Shaping a nanobody against the HTH-type transcriptional repressor YvoA

This site on YvoA, from Eubacteriales, poses a problem of mixed chemistry. Its helices and loops place hydrophobic side chains beside charged and polar groups, so a binder must cover the former without stranding the latter away from water or a partner. All structures and outcomes here are computed predictions, with no experimental measurement behind them.

Target sequence: MIILDYQDRRPIYEQITEKFRTLIYQGALPAGSRLPSVRQLAMELSINPNTIQRAYMTLEQEGLIYPVKGKGNFVAETQQIQEKSKEDFRKEFLELVRRGINTGMTEEELMTLVQKGYEEEQR

Starting nanobody: EVQLVESGGGLVQPGRSLTLSCAASGFTVKEAAMGWYRQAPGKQRELVAAILLSLIYIADSVKGRFTISRDNAKNSIYLQMNSLRPEDTALYYCAALVDLDSPKRYWGQGTQVTVSS

In silico complex, binder last:
């Protein structure tokens, strides 16, 4: 199941929190998307509603979702979080480039890999 | 091998309807985050509708006109497009996120929808 892997040893609430965080970062749940209610998701996953509630509270505390009285929980605008994710990626990418240079990879080879990555995301 | 095959596009007059289909193989649509995207010439690809478990998202620009559905028996998703406008002219893609621990979005080849007189 995309939201929960029963073979994963992490606590169930942590798995749910991370899966929704990834869906939001990947844009699969854009800003303004309504999340399933705690009860509905608990029924779909066959888990304790308190576990879902804890995951949603964590997402809210991180600024990824917000409650609307009588309407449920909604995905927040995530521009600041996306900017932080880009900055973290930038740092990791430059570290990887440095390791590539130390291994003997040329700038042209690295640029070709970047182009290949974009082509694989496109059709 | 994950594959997505869209169909149902075409040339239609404003105000008419179309239904797009996306047949999936290599995974179960019930267990994936599925979506319809569109890309008009010179514009960025945008999410139009998404479905995950019981969750449905419809973009504001098409809310009230488009709906998304899933048929688990046919392992397919659909985009019902009503009251089509020239602004809906675009290449429509089916997309899937299957594994969130190594997130890679899979894309179909797209189906063209053209709305003009």
């Amino acid at each position: 199941m995309i939201i929960l892997d029963y073979q994963d040893r992490r606590p169930i609430y942590e798995q749910i929190t991370e899966k929704f965080r990834t869906l939001i970062y990947q844009g699969a749940l854009p800003a303004g998307s309504r999340l399933p209610s705690v009860r509905q998701l608990a029924m779909e996953l066959s888990i304790n509603p308190n576990t879902i509630q804890r995951a949603y509270m964590t997402l809210e505390q991180e600024g990824l979702i917000y409650p609307v009285k009588g309407k449920g929980n909604f995905v927040a605008e995530t521009q600041q979080i996306q900017e932080k994710s880009k900055e973290d990626f930038r740092k990791e990418f430059l570290e990887l480039v440095r390791r590539g240079i130390n291994t003997g990879m040329t700038e042209e080879e690295l640029m070709t890999l970047v182009q290949k990555g974009y082509e694989e995301e496109q059709r | 091998e994950v594959q997505l095959v869209e169909s149902g596009g075409g040339l239609v007059q404003p105000g008419r309807s179309l239904t797009l289909s996306c047949a999936a193989s290599g995974f179960t649509v019930k267990e994936a985050a599925m979506g319809w995207y569109r890309q008009a010439p010179g514009k960025q690809r945008e999410l139009v509708a998404a479905i995950l478990l019981s969750l449905i998202y419809i973009a504001d620009s098409v809310k009230g006109r488009f709906t998304i559905s899933r048929d688990n028996a046919k392992n397919s998703i659909y985009l019902q497009m009503n009251s089509l406008r020239p602004e809906d002219t675009a290449l429509y893609y089916c997309a899937a996120l299957v594994d969130l621990d190594s997130p890679k979005r899979y894309w179909g080849q797209g189906t063209q929808v053209t709305v003009s007189s």

Numbering runs sequentially along each chain, without an antibody scheme. Every change is to the binder, and each variant is compared with the reference, the best design so far.

1. What does L53R do in CDR2? It ranks worse. Leu53 only grazes the target's Ile3, Leu41 and Glu44, and with arginine no reliable pose emerges. A charge may be unwelcome in this partly hydrophobic spot.

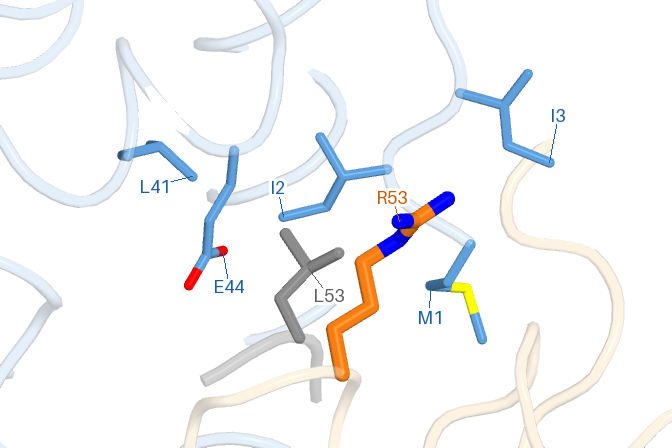
L53R near target Ile3, Leu41 and Glu44, with the old side chain gray, the new one orange and target residues blue. Each close-up shows one of several predicted models, with close polar atoms joined by dashes; a bond that most other predictions lack is treated as absent in the text.

2. How does L55F fare in the same loop? It ranks better and becomes the reference. Leucine lies against target Leu29, Leu35 and Pro36; phenylalanine keeps Leu29 and Pro36 and trades Leu35 for Ser33 and Arg34. Its broad ring may cover this target loop more fully. Binder Ser54 also settles against target Gln40.

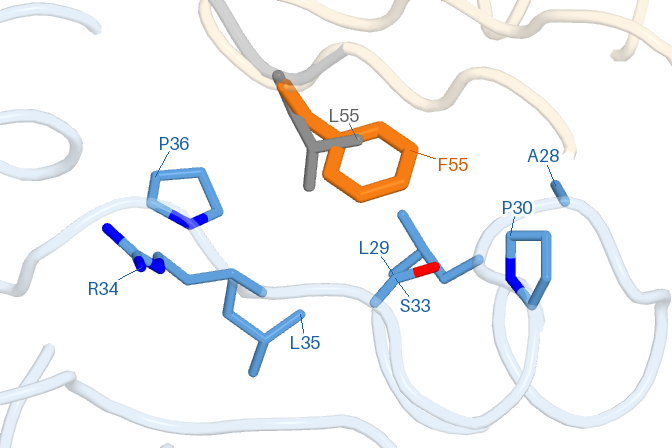
L55F with target Leu29, Ser33, Arg34, Leu35 and Pro36.

3. What follows from D101Y in CDR3? The variant ranks far worse. Aspartate forms a salt bridge with target Lys19, whereas tyrosine finds no lasting partner. Binder Leu52, Leu97 and Pro103 also lose packing, suggesting that the charge pair helps seat the wider interface.

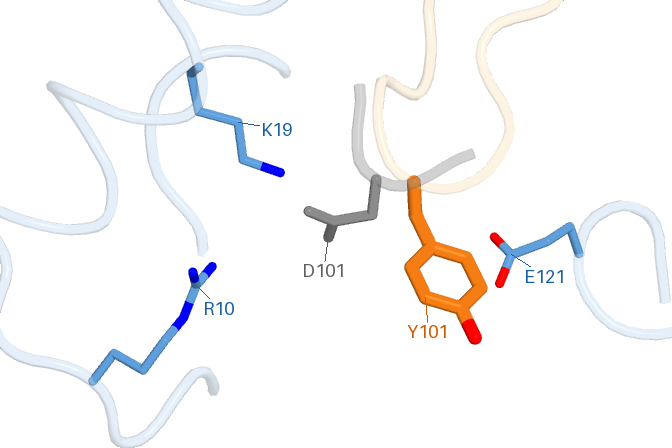
D101Y with target Arg10 and Lys19.

4. What about S54A + L100I? Together they rank far worse. Ala54 keeps a backbone hydrogen bond to target Glu44 but lacks serine's side-chain bond. In CDR3, Ile100 retains leucine's contacts with target Lys19, Thr22 and Leu23 but loses Ile2, while binder Leu97 and Pro103 shed packing. This variant alone cannot divide the blame.

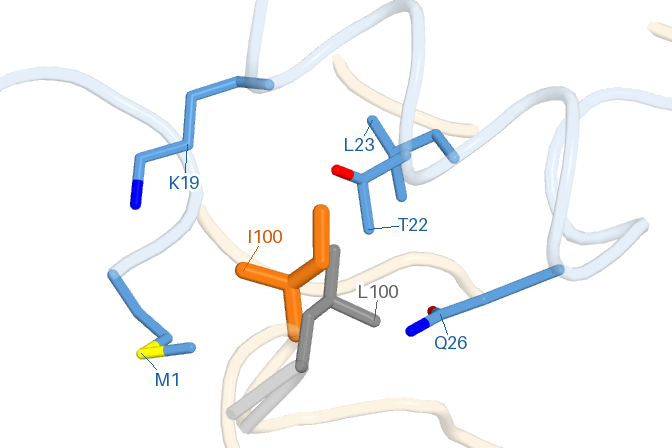
L100I with target Lys19, Thr22 and Leu23, the old binder overlaid on the new pose.

5. And S54A alone? It ranks worse. Alanine rests against target Gln40 and Glu44 without serine's hydrogen bonds, a likely cost in this setting even though binder Leu53 gains contact with target Ile3. The milder drop suggests that L100I adds to the loss in the previous pair.

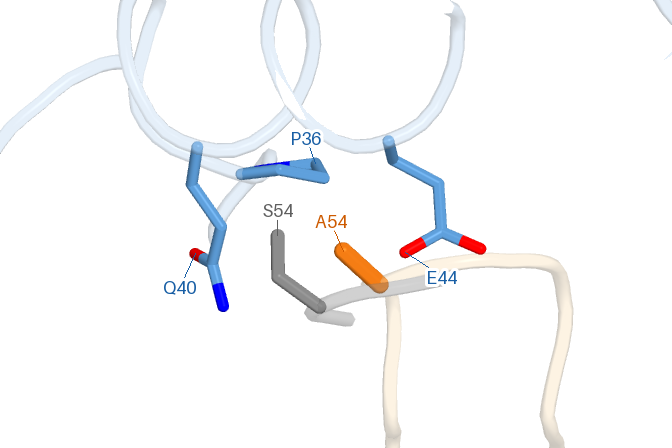
S54A with target Pro36, Gln40 and Glu44.

6. Where does A32I + F55D land? It ranks far worse, with no dependable pose. In the reference, Ala32 of CDR1 brushes target Ile2 and Phe55 covers the target loop around Leu29 and Pro36. Added bulk at the first position or a buried charge at the second could be responsible.

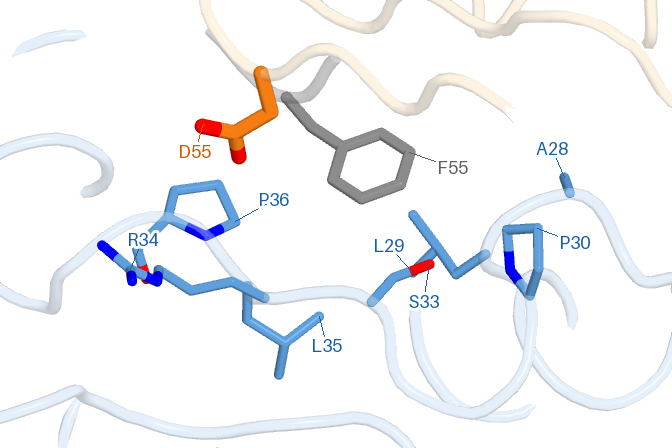
F55D with target Leu29, Arg34 and Pro36, the variant overlaid on the earlier pose.

7. What is the effect of P103H in CDR3? The design ranks worse. Proline sits against target Thr22 and Gln26, while histidine offers a hydrogen bond to Gln26 instead. That bond apparently does not repay the lost packing, or perhaps the lost stiffness of the loop.

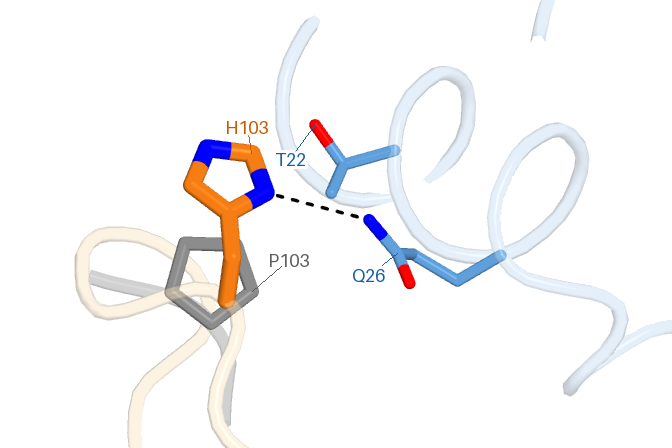
P103H with target Thr22 and Gln26, the old binder overlaid on the new pose.

8. How does L53E compare? It ranks far worse. Leucine's light contacts with target Ile3, Leu41, Glu44 and Leu45 give way to an uncertain pose. Both charges have now fared poorly here, which points to a hydrophobic preference; repulsion from Glu44 may explain glutamate's larger penalty.

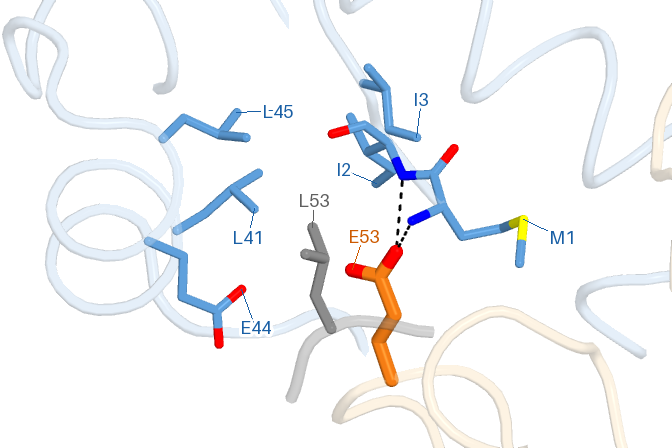
L53E with target Ile3, Leu41, Glu44 and Leu45.

9. What happens with A32L? This variant ranks far worse. Alanine scarcely reaches target Ile2, yet leucine leaves the binder without a credible placement. The contacts do not explain this, though a larger side chain might disturb the shape of CDR1.

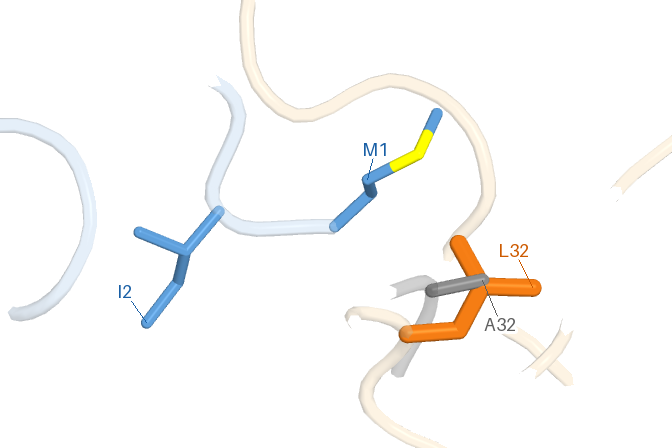
A32L with target Met1 and Ile2.

10. What comes of K30R + S54A? The pair ranks worse. Neither lysine nor arginine at CDR1 position 30 steadily touches the target. Ala54 keeps the packing against target Gln40 and the backbone bond to Glu44, but the hydroxyl's bond is gone. The result resembles S54A alone.

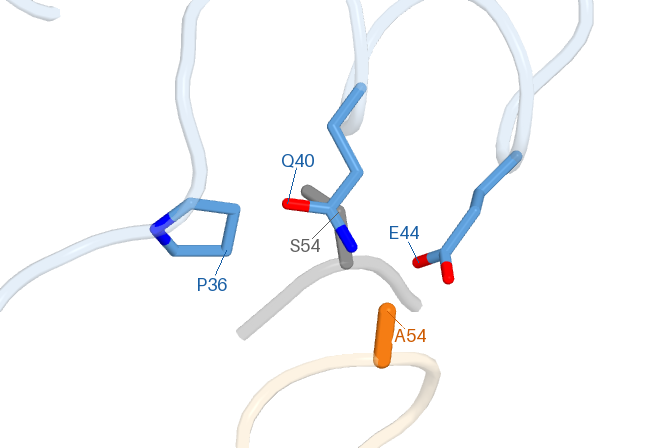
S54A beside target Gln40 and Glu44.

11. How does S54N perform? It ranks far worse. Asparagine still hydrogen-bonds to target Glu44, but loses serine's backbone bond to it and the packing against Gln40. Contact with target Ser33 also passes from binder Phe55 to Tyr57. Polarity alone seems insufficient, and the larger amide may shift CDR2.

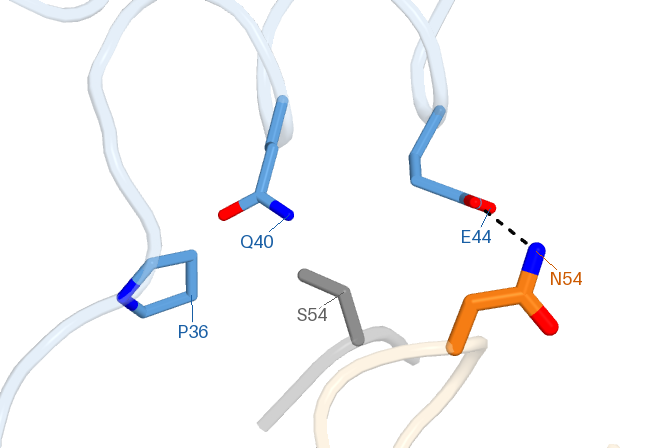
S54N with target Pro36, Gln40 and Glu44.

12. What do S54G + R105S do together? They rank far worse, and no trustworthy pose results. The changes remove the hydroxyl that bonds to target Glu44 and the CDR3 arginine that bonds to the backbone of target Gln26. Glycine may also loosen CDR2, but the effects cannot be separated.

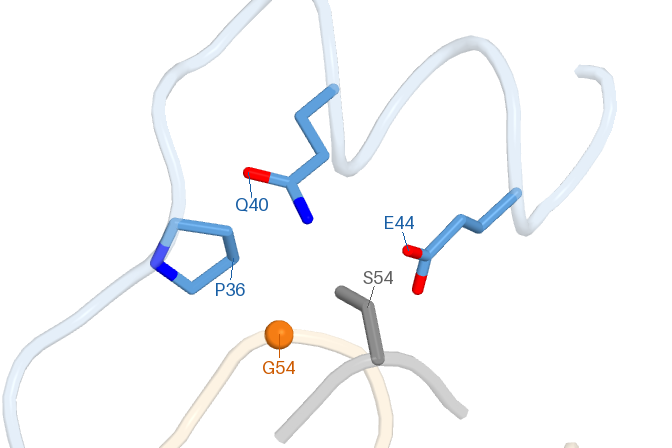
S54G with target Pro36, Gln40 and Glu44.

13. Where does F55N + R105W stand? It ranks better, and both changes are carried forward. Asn55 gives up much of phenylalanine's packing, but stays against target Pro36 and hydrogen-bonds to the backbone of Arg34. Trp105 preserves the bond to the backbone of target Gln26, adds one to its side chain, and lies against Gln26 and Ala28. Binder Tyr57 also picks up target Ser33. Either change could account for the gain.

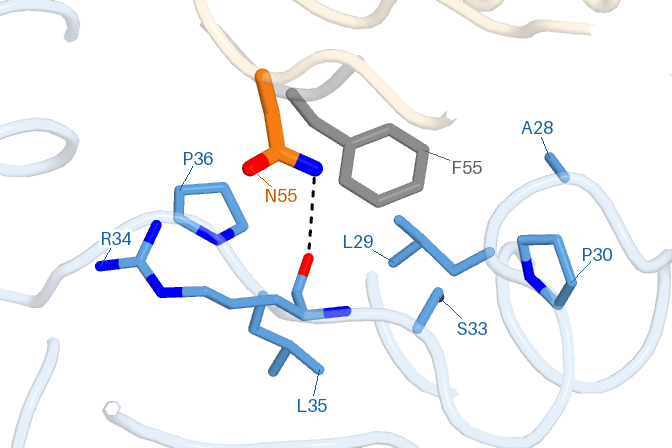
F55N with target Leu29, Ser33, Arg34 and Pro36.

14. What does the reversal W105R show? It ranks worse, so tryptophan stays. Arginine retains only the bond to the backbone of target Gln26. This isolates a benefit from Trp105, probably because its indole ring both packs and donates a hydrogen bond. Whether asparagine beats phenylalanine at binder position 55 remains open.

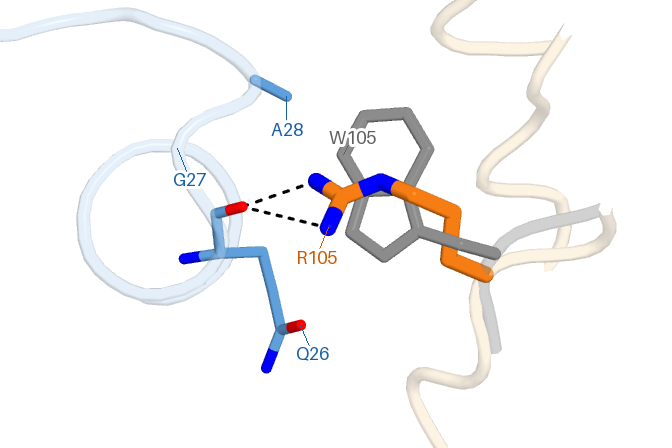
W105R with target Gln26, Gly27 and Ala28.

15. What about A33W in CDR1? It ranks better and takes over as the reference. Alanine hardly reaches target Ile2, Leu23 and Ala28; tryptophan presses against Leu23 and Ala28 and bonds to the latter's backbone, apparently filling unused space. Binder Glu31 gains a backbone bond with target Ile2, binder Leu52 meets target Ile3, and binder Asp101 adds a salt bridge to target Arg10. In exchange, target Gln26 loses its packing with binder Leu97 and its backbone bond to Trp105.

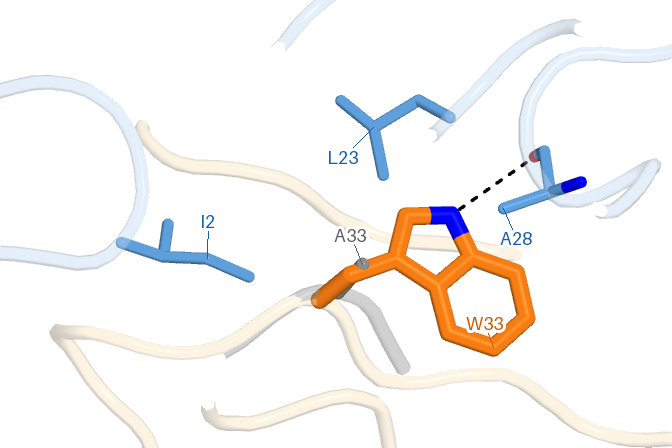
A33W with target Ile2, Leu23 and Ala28.

16. How does E31W fare nearby? It ranks about the same, so Glu31 stays. Both residues touch target Met1 and pair backbone to backbone with Ile2. Tryptophan also reaches target Ile3, but binder Leu52 switches from Ile3 to Ile2. The added contacts bring no clear advantage.

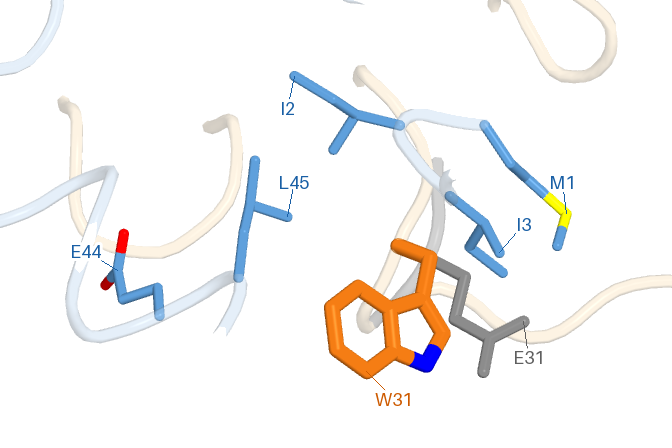
E31W with target Met1, Ile2 and Ile3.

17. What follows from L52Q in CDR2? The design ranks far worse. Leucine nestles against target Ile3, while the glutamine variant cannot be placed with confidence. An amide probably pays too much for leaving water to enter this hydrophobic patch.

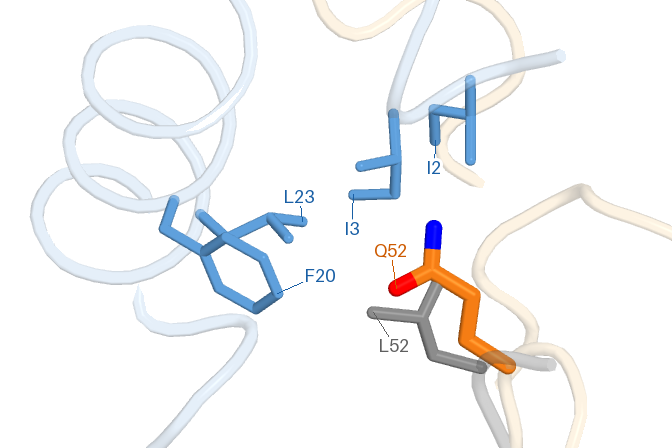
L52Q with target Ile2, Ile3, Phe20 and Leu23, the variant overlaid on the earlier pose.

18. How does S54A + W105Y compare? It ranks roughly level, leaving the reference unchanged. Ala54 touches target Gln40 but forfeits serine's bonds to Gln40 and Glu44. Tyr105 still lies against target Gln26, and replaces tryptophan's side-chain bond and Ala28 packing with bonds to the backbones of Gln26 and Ala28. Tyrosine may offset the cost of alanine, or serine may matter less in this reference.

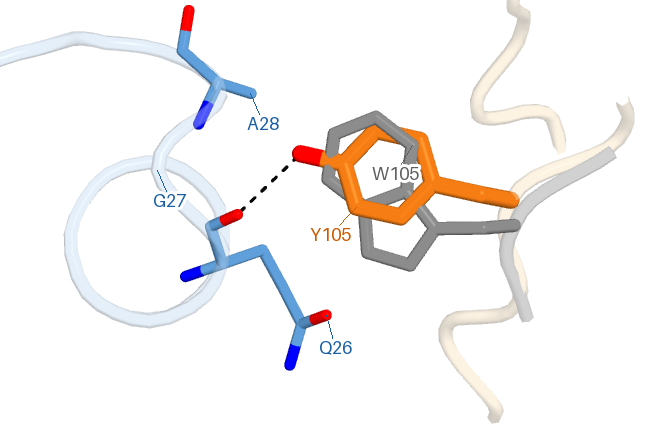
W105Y with target Gln26, Gly27 and Ala28.

19. What does W33I do? It ranks far worse. Isoleucine contacts target Ile2, Leu23, Ala28 and Leu29, but cannot supply tryptophan's hydrogen bond to the Ala28 backbone. Binder Glu31 also loses its backbone pairing with target Ile2. Hydrophobic contact alone appears to be a poor substitute for the indole's shape and donor group.

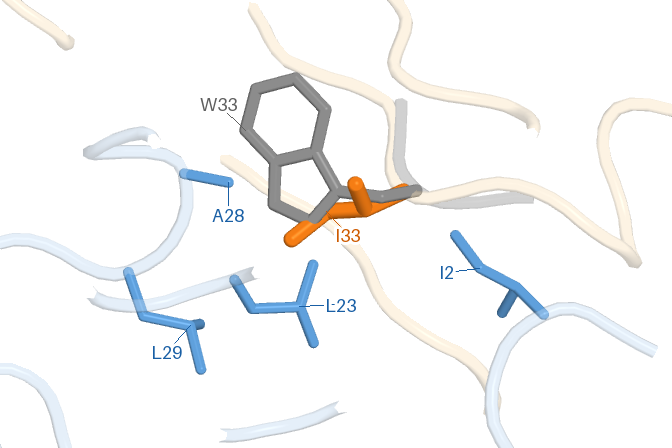
W33I with target Ile2, Leu23, Ala28 and Leu29.

The best design overall is variant 15, which differs from the start by A33W + L55N + R105W. It ranks far better than the start, and its interface is predicted with confidence.

Final nanobody: EVQLVESGGGLVQPGRSLTLSCAASGFTVKEAWMGWYRQAPGKQRELVAAILLSNIYIADSVKGRFTISRDNAKNSIYLQMNSLRPEDTALYYCAALVDLDSPKWYWGQGTQVTVSS

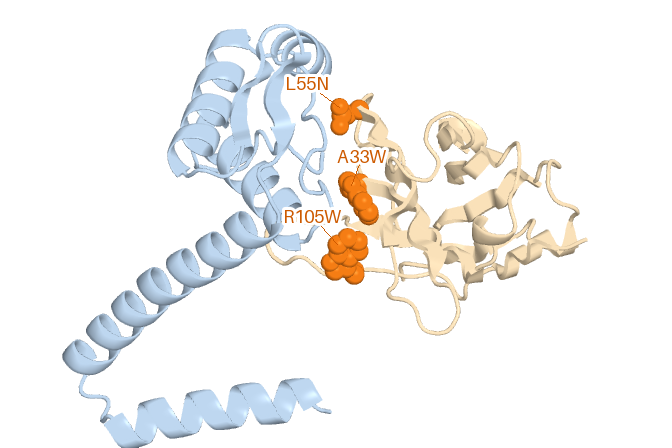
The whole final complex, with the target pale blue, the binder pale orange and side chains that differ from the start as orange spheres.

What does this target want from a binder? Around target Leu23, Gln26 and Ala28, the predictions favor aromatic side chains that both pack and hydrogen-bond: tryptophan at binder positions 33 and 105, with tyrosine a possible alternative at 105. They favor binder Asp101 opposite target Arg10 and Lys19, with binder Leu100 and Pro103 against the target helix around Thr22.

In CDR2, they favor leucines at 52 and 53 near target Ile3, and a small hydrogen-bonding serine at 54 facing target Gln40 and Glu44. Binder position 55 can meet the target loop through phenylalanine's packing or, alongside Trp105, asparagine's bond to the backbone. Binder Leu47 and Tyr57 cover target Pro30, though neither is varied.

The predictions argue against charge at binder position 53, glutamine at 52, added bulk at 32 or 54, isoleucine at 33, and giving up the acid at 101 or the proline at 103.